# A helical minibinder at the surface of a Prevotellaceae regulator

A lone phenylalanine, carried on a loop, is the only aromatic residue in this site on a helix-turn-helix transcriptional regulator from Prevotellaceae. Around it lie leucines and the N-terminal methionine, bordered by acidic residues and arginines.

Target sequence: MSDEDWKELADTVEKTIPNFIPRLKNKLNDKDYQICLLIRLGFTTSLIARLLGLSDAAISKSRKTMLKKLCGKIGKPKDFDKYVLQIQ

Starting binder sequence: MSKKEKKKEKEKEKEQKRAELWLFLLKLLIKEVDEEKDKKRLKKLKEILEEMKEDFKELVKKYPDKLDDKLIEKFQKIVKKALEKIDKKLN

A model of the two together, with the target as the first chain:
């Protein structure tokens, strides 16, 4: 997906889930932002890995890192998914 | 409406919105299929679309009566059409 496609998706997500993009703004690099966006949409880690051309291990590491960056917690990758999926 | 019914209605709306975003992403991937000429990249797009198709089926099973039937039919039709386009381009 091109940078323009990612922007179109993010714009559509913001219209649909208005509090999501503001919570991520200026906190994540592009890769982590894309992973976070796809987690919010409910994709499996397998599909996310395939879409982004990343390993399952890289995605698990990113989820733990984002949990610390966004929530101030040390935990499991699934704990980050729970946080992300609750954002309305 | 009871408290339980209000919670079910909100969950239905949440899952419907998520499925609509899946449909939007599917439409972006179809644009990639239409523009892509490299067979190696088309095979990768085919793998993505096949997995997305199967994952959407699991979403429908997990949330019975949460998704609009028209949305389900539209997603399934569009992903099928996208996979057929890839197969034609690979031949």

The 91-residue minibinder lays its first helix across target Phe43 and the stretch from Met1 to Ile17. Its second helix meets the target from Thr44 to Leu51. All complexes described here are modeled, and the binding outcomes drawn from them are predictions rather than measurements. Each trial alters the working design, the best so far, and substitutions carry forward only where stated.

## The first helix

In trial 1, Leu29Arg replaces a binder leucine resting against target Met1. The change is predicted to diminish binding greatly. The variant cannot be placed reliably on the target, so its contacts are unknown, but a long, charged side chain probably suits this nonpolar spot poorly.

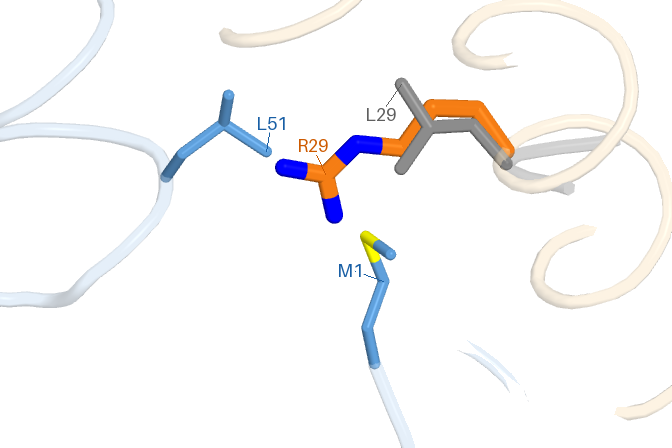
Leu29Arg, overlaid on the earlier design's pose, with the old side chain gray, the new one orange, and target Met1 and Leu51 blue. In every panel, a dashed line is a polar contact in that particular model; the text follows the consensus of the predictions, so the two can differ.

Trial 2 combines Lys14Glu, Arg18Met and Pro64Arg. Binder Lys14 hydrogen-bonds to the backbone of target Leu85, Arg18 lies against target Leu41 and Gly42, and Pro64, on the second helix, has no lasting target contact. The variant ranks better and becomes the working design. Met18 now meets target Ile17, Glu14 grazes target Gln88, and Arg64 stays free of the target. Less positive charge near target Arg40 may help, as may the nonpolar methionine, but no single substitution can be credited.

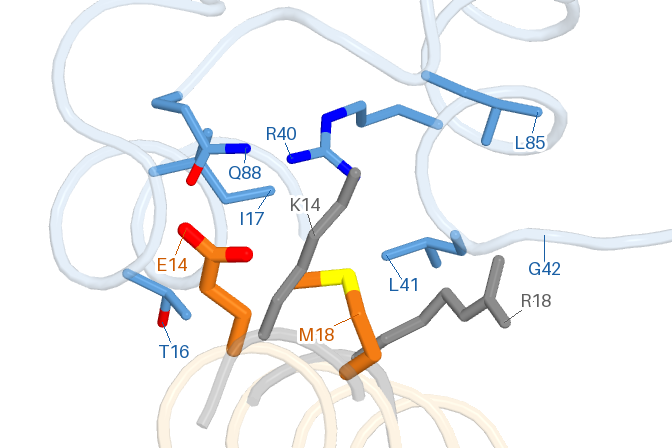
Arg18Met and Lys14Glu, with target residues including Ile17, Arg40, Leu41, Leu85 and Gln88.

Trial 3 makes Met18Glu, Leu25Ile and Leu28Lys. Binder Met18 touches target Ile17, Leu25 touches target Met1 and Phe43, and Leu28 touches target Asp5. The set is predicted to be tolerated, without gain, and is not kept. Salt bridges form from Glu18 to target Arg40 and from Lys28 to target Asp5 and Glu8, while Ile25 meets target Leu9 and Phe43. However, binder Leu21 and Phe24 lose packing along the target helix, which may cancel any benefit from the ion pairs.

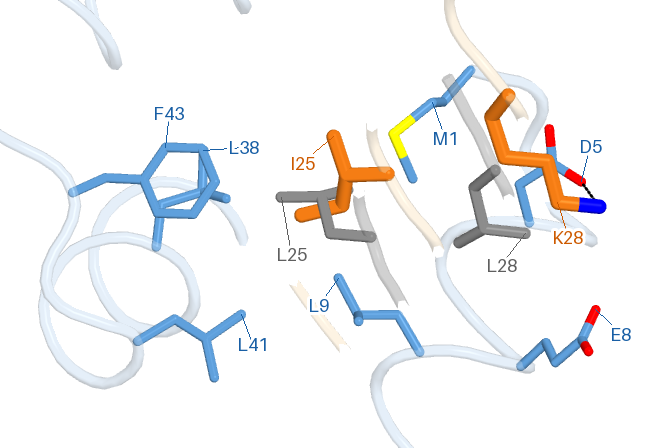
Leu25Ile and Leu28Lys, with target residues including Met1, Asp5, Glu8, Leu9 and Phe43.

## The flank of the second helix

Lys44Glu, in trial 4, reverses the charge of a binder residue with no persistent target partner. It ranks worse. Glu44 has no partner either. Elsewhere, target Thr44 trades its hydrogen bond from binder Asp55 to Glu51, and binder Met18 leaves target Ile17. These indirect shifts offer no clear explanation.

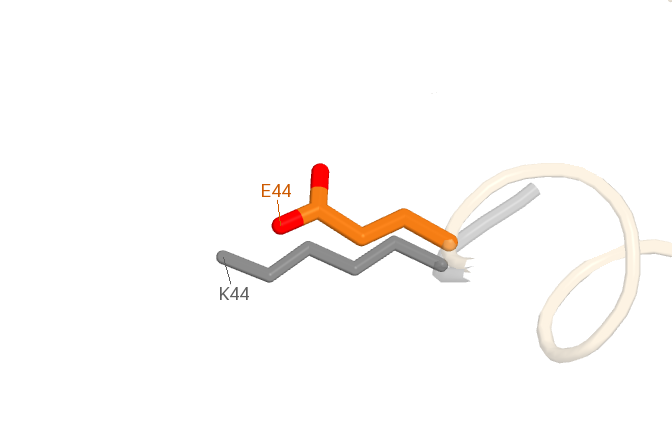
Lys44Glu, with no target residue near enough to draw.

## Opposite the target's acidic patch

Trial 5 shortens the binder residue lying against target Asp5, through Leu28Val. This is expected to hurt. Val28 still reaches Asp5, but packing shifts along the helix: binder Leu21 exchanges target Val13 and Thr16 for Leu9, and binder Phe24 loses target Thr12. The shorter, β-branched side chain may seat the helix differently.

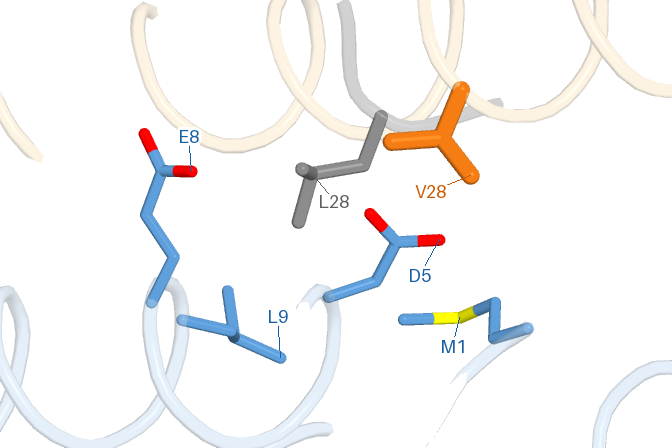
Leu28Val beside target Met1, Asp5, Glu8 and Leu9.

One turn along, binder Lys31 forms a salt bridge with target Asp5, and trial 6 tests Lys31Arg. The substitution is predicted to boost binding and joins the working design. Arg31 pairs with both Asp5 and Glu8 of the target, probably because its broad guanidinium group spans neighboring carboxylates more readily than a lysine amine does.

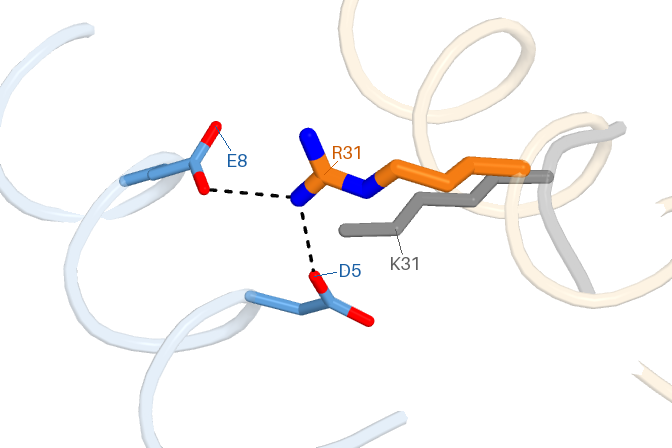
Lys31Arg with target Asp5 and Glu8.

## Opposite the target's arginines

Trial 7 brings together Glu14Arg, Glu47Gln and Glu51Asp. In the working design, binder Glu14 now pairs with target Arg40, and binder Glu47 and Glu51 with target Arg50. Glu51 also hydrogen-bonds to target Ser46 and the backbone of Leu47. The combination is computed to be highly unfavorable. Arg14 puts a positive charge beside Arg40, Gln47 only brushes Arg50, and the shorter Asp51 keeps its salt bridge but loses the hydrogen bonds. Each could contribute to the decline.

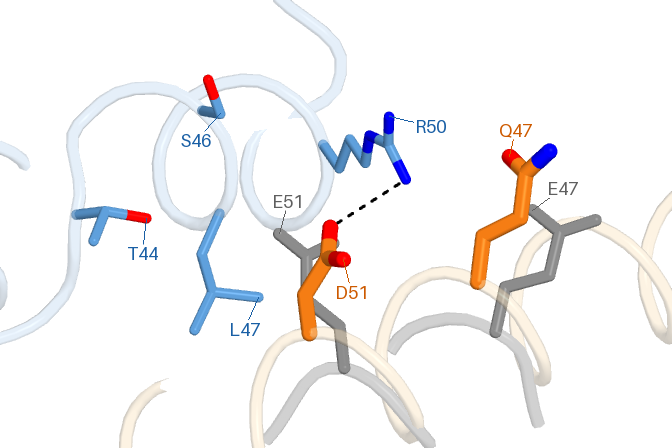
Glu51Asp and Glu47Gln with target Thr44, Ser46, Leu47 and Arg50.

## The nonpolar center

Trial 8 returns to the binder leucine on target Met1 with Leu29His. The variant ranks far worse, and no dependable binding arrangement emerges. Histidine and arginine differ in shape and usual charge, so their shared outcome suggests that this position needs leucine's nonpolar surface or its particular fit.

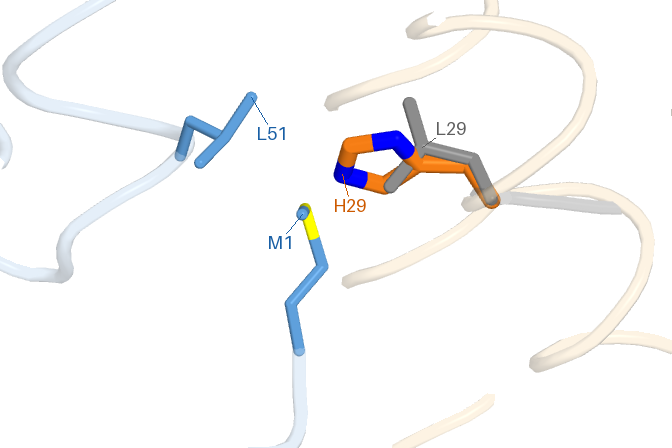
Leu29His, overlaid on the earlier design's pose, with target Met1 and Leu51.

Met18Arg, Phe24Tyr and Leu28Lys make up trial 9. Beforehand, binder Met18 touches target Ile17, Phe24 covers target Glu8, Leu9 and Thr12, and Leu28 leans on target Leu9. Together they are predicted to be very damaging. Arg18 moves to target Leu41, and Tyr24 hydrogen-bonds to Glu8 but leaves Leu9 and Thr12. Lys28 pairs with target Asp5, which binder Arg31 loses. The new polar contacts seem a poor exchange for nonpolar packing, though the substitutions cannot be judged separately.

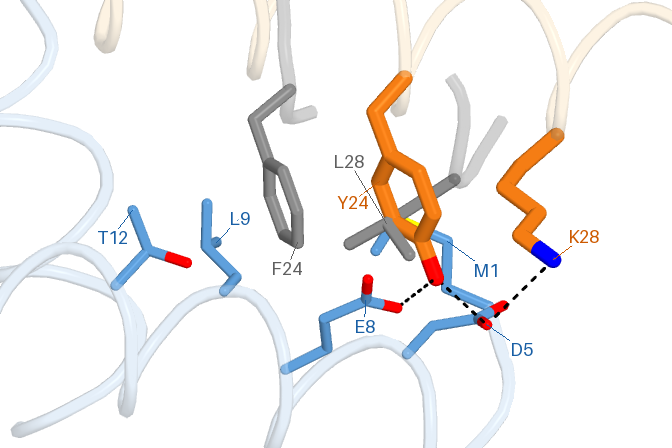
Phe24Tyr and Leu28Lys with target Met1, Asp5, Glu8, Leu9 and Thr12.

In trial 10, Leu25Val trims the binder side chain that contacts target Met1 and Phe43. This is computed to be favorable and is carried forward. Val25 keeps Phe43 and takes up target Leu9 in place of Met1, so a compact, branched group may fit better here. Isoleucine finds the same partners in trial 3, where accompanying substitutions obscure its own effect.

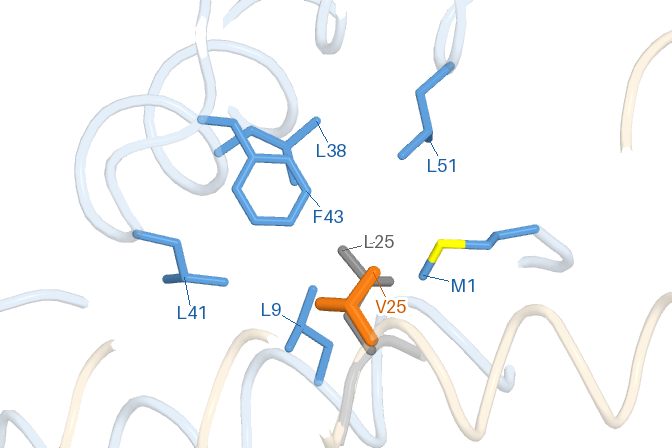
Leu25Val among target Met1, Leu9, Leu38, Leu41, Phe43 and Leu51.

## Outlying positions on the second helix

Trial 11 repeats Lys44Glu in the current working design, where binder Lys44 still lacks a stable target contact. This time it ranks about level and is not adopted. No contacts change. Set beside trial 4, this suggests that a substitution's effect can depend on the surrounding sequence.

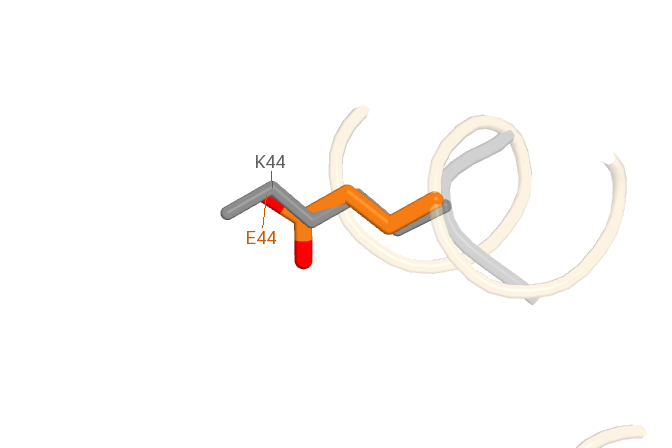
Lys44Glu, with no target residue within drawing range.

Lys53Gln, in trial 12, removes the charge from another binder lysine that does not regularly touch the target. Predicted binding is essentially unchanged, and the lysine stays. Glutamine also finds no partner, which likely accounts for the indifference.

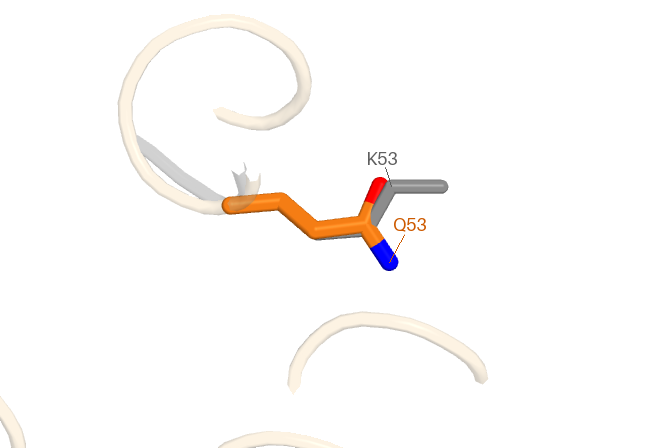
Lys53Gln, with no target residue close enough to show.

## Along the first helix

Trial 13 introduces Glu14Ser, Leu21Ser and Glu32Ile. Binder Glu14 pairs with target Arg40, Leu21 nestles among target Thr12, Val13, Thr16 and Leu41, and Glu32 hydrogen-bonds to the backbone of target Met1. The set is expected to hurt severely. Ser14 has no lasting contact, Ser21 retains only Leu41, and Ile32 lies on Met1, which binder Leu29 no longer touches. Removing the bulk of Leu21 is a plausible cause, but it is not tested alone.

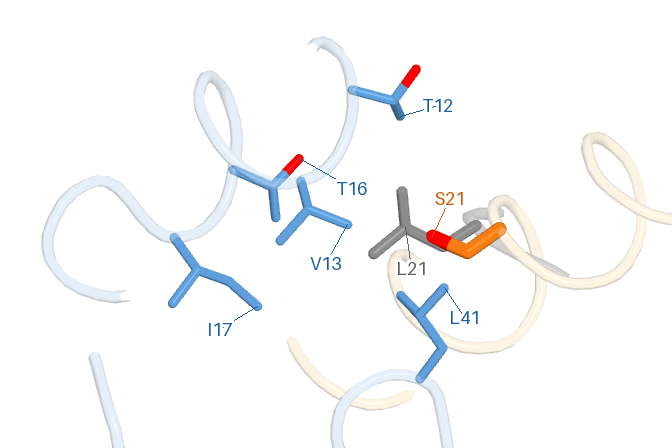
Leu21Ser with target Thr12, Val13, Thr16, Ile17 and Leu41.

Trial 14 alters only the binder's salt-bridge partner for target Arg40, through Glu14Asn. The substitution is predicted to be tolerated but brings no advantage, so glutamate remains. Asn14 hydrogen-bonds to Arg40, suggesting that a neutral polar partner is sufficient at this edge.

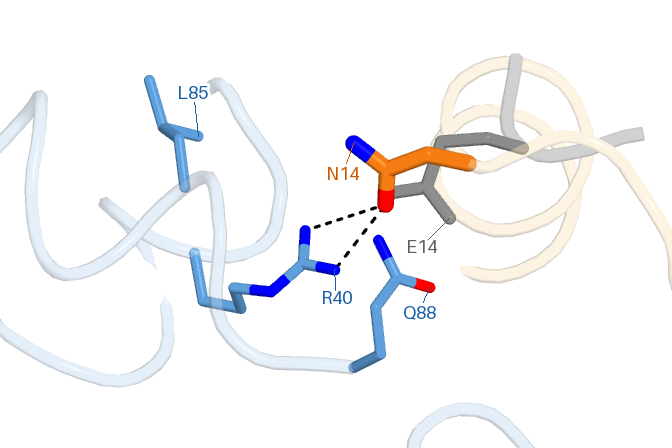
Glu14Asn with target Arg40, Leu85 and Gln88.

## The polar rim

Glu51Lys, in trial 15, reverses the charge of the binder residue that hydrogen-bonds to target Ser46 and Leu47 and pairs with target Arg50. It ranks about the same and is not kept. Lys51 loses those polar bonds but lies along the same target residues, while binder Trp22 gains contact with target Leu47. Packing by the long side chain may compensate. The shorter aspartate of trial 7 lacks such packing, although other substitutions cloud that comparison.

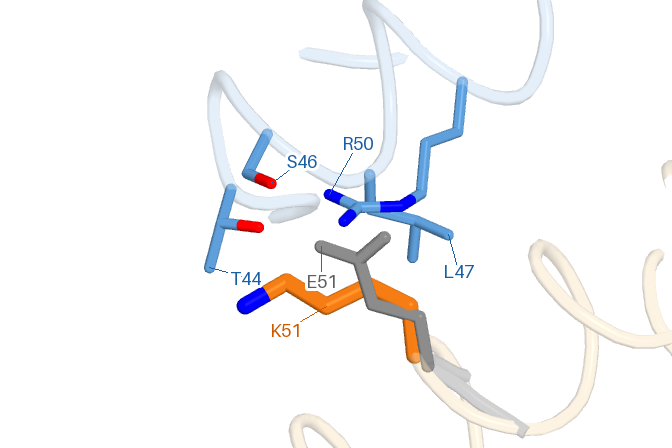
Glu51Lys with target Thr44, Ser46, Leu47 and Arg50.

Trial 16 applies Glu32Gln to the binder residue hydrogen-bonded to the backbone of target Met1. The computed effect is neutral, and the working design stands. Gln32 merely skims Met1, so the original bond probably adds little, perhaps because water competes for it.

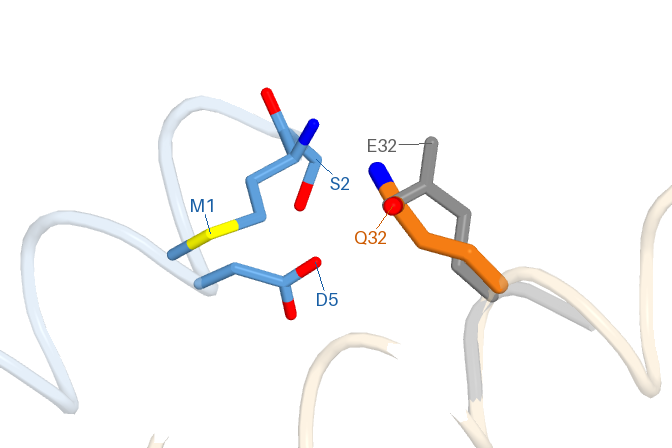
Glu32Gln with target Met1, Ser2 and Asp5.

In trial 17, Lys17Ser shortens a binder side chain resting on target Thr16. It is expected neither to help nor to hurt, and is left out. Ser17 hardly reaches Thr16, and binder Met18 loses its contact with target Leu41, which suggests that both contacts are dispensable.

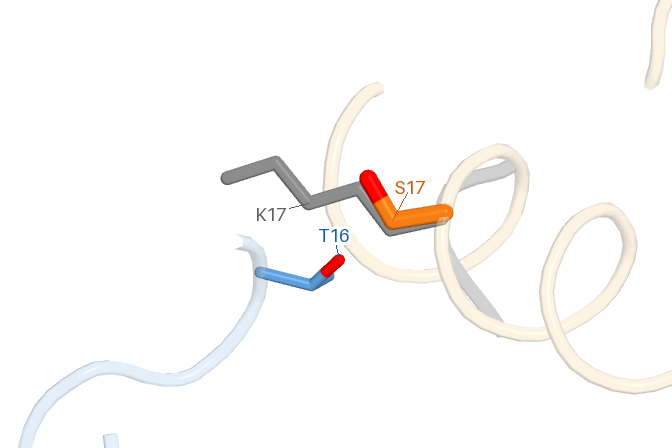
Lys17Ser beside target Thr16.

## The whole interface

The best design is the one from trial 10. It carries Lys14Glu, Arg18Met, Leu25Val, Lys31Arg and Pro64Arg, ranks far better than the start, and has a confidently modeled interface.

Final binder sequence: MSKKEKKKEKEKEEEQKMAELWLFVLKLLIREVDEEKDKKRLKKLKEILEEMKEDFKELVKKYRDKLDDKLIEKFQKIVKKALEKIDKKLN

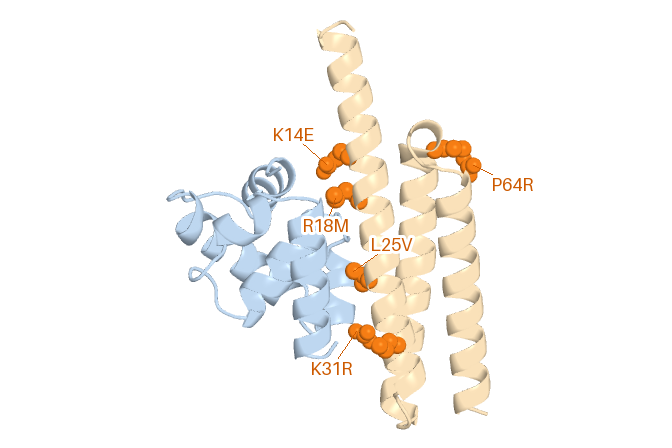
The final complex, with the target pale blue, the binder pale orange, and side chains that differ from the start as orange spheres.

The predictions favor a nonpolar stripe on the binder's first helix. Leu21 and Phe24 cover the target helix around Thr12, Val25 meets target Leu9 and Phe43, and Leu28 and Leu29 lie against target Met1. The preferred size depends on position, with valine favored over leucine at 25 and the reverse at 28. At one end, Arg31 is preferred to lysine opposite target Asp5 and Glu8. At the other, Met18 contacts target Ile17, and either glutamate or asparagine at 14 suits target Arg40.

Binder Trp22 also engages target Phe43, and binder Ile48, Met52 and Asp55 meet the target from Thr44 to Leu51, but their preferences are untested. Binder positions 17, 32, 51 and 53 each tolerate the single substitution tried.

The predictions argue against polar or charged residues at binder position 29. Less certainly, because the evidence comes from combined substitutions, they discourage shrinking Leu21, trading the packing of Phe24 and Leu28 for polar bonds, and placing positive charge beside target Arg40. Against this surface, added salt bridges appear useful only when the nonpolar packing is preserved.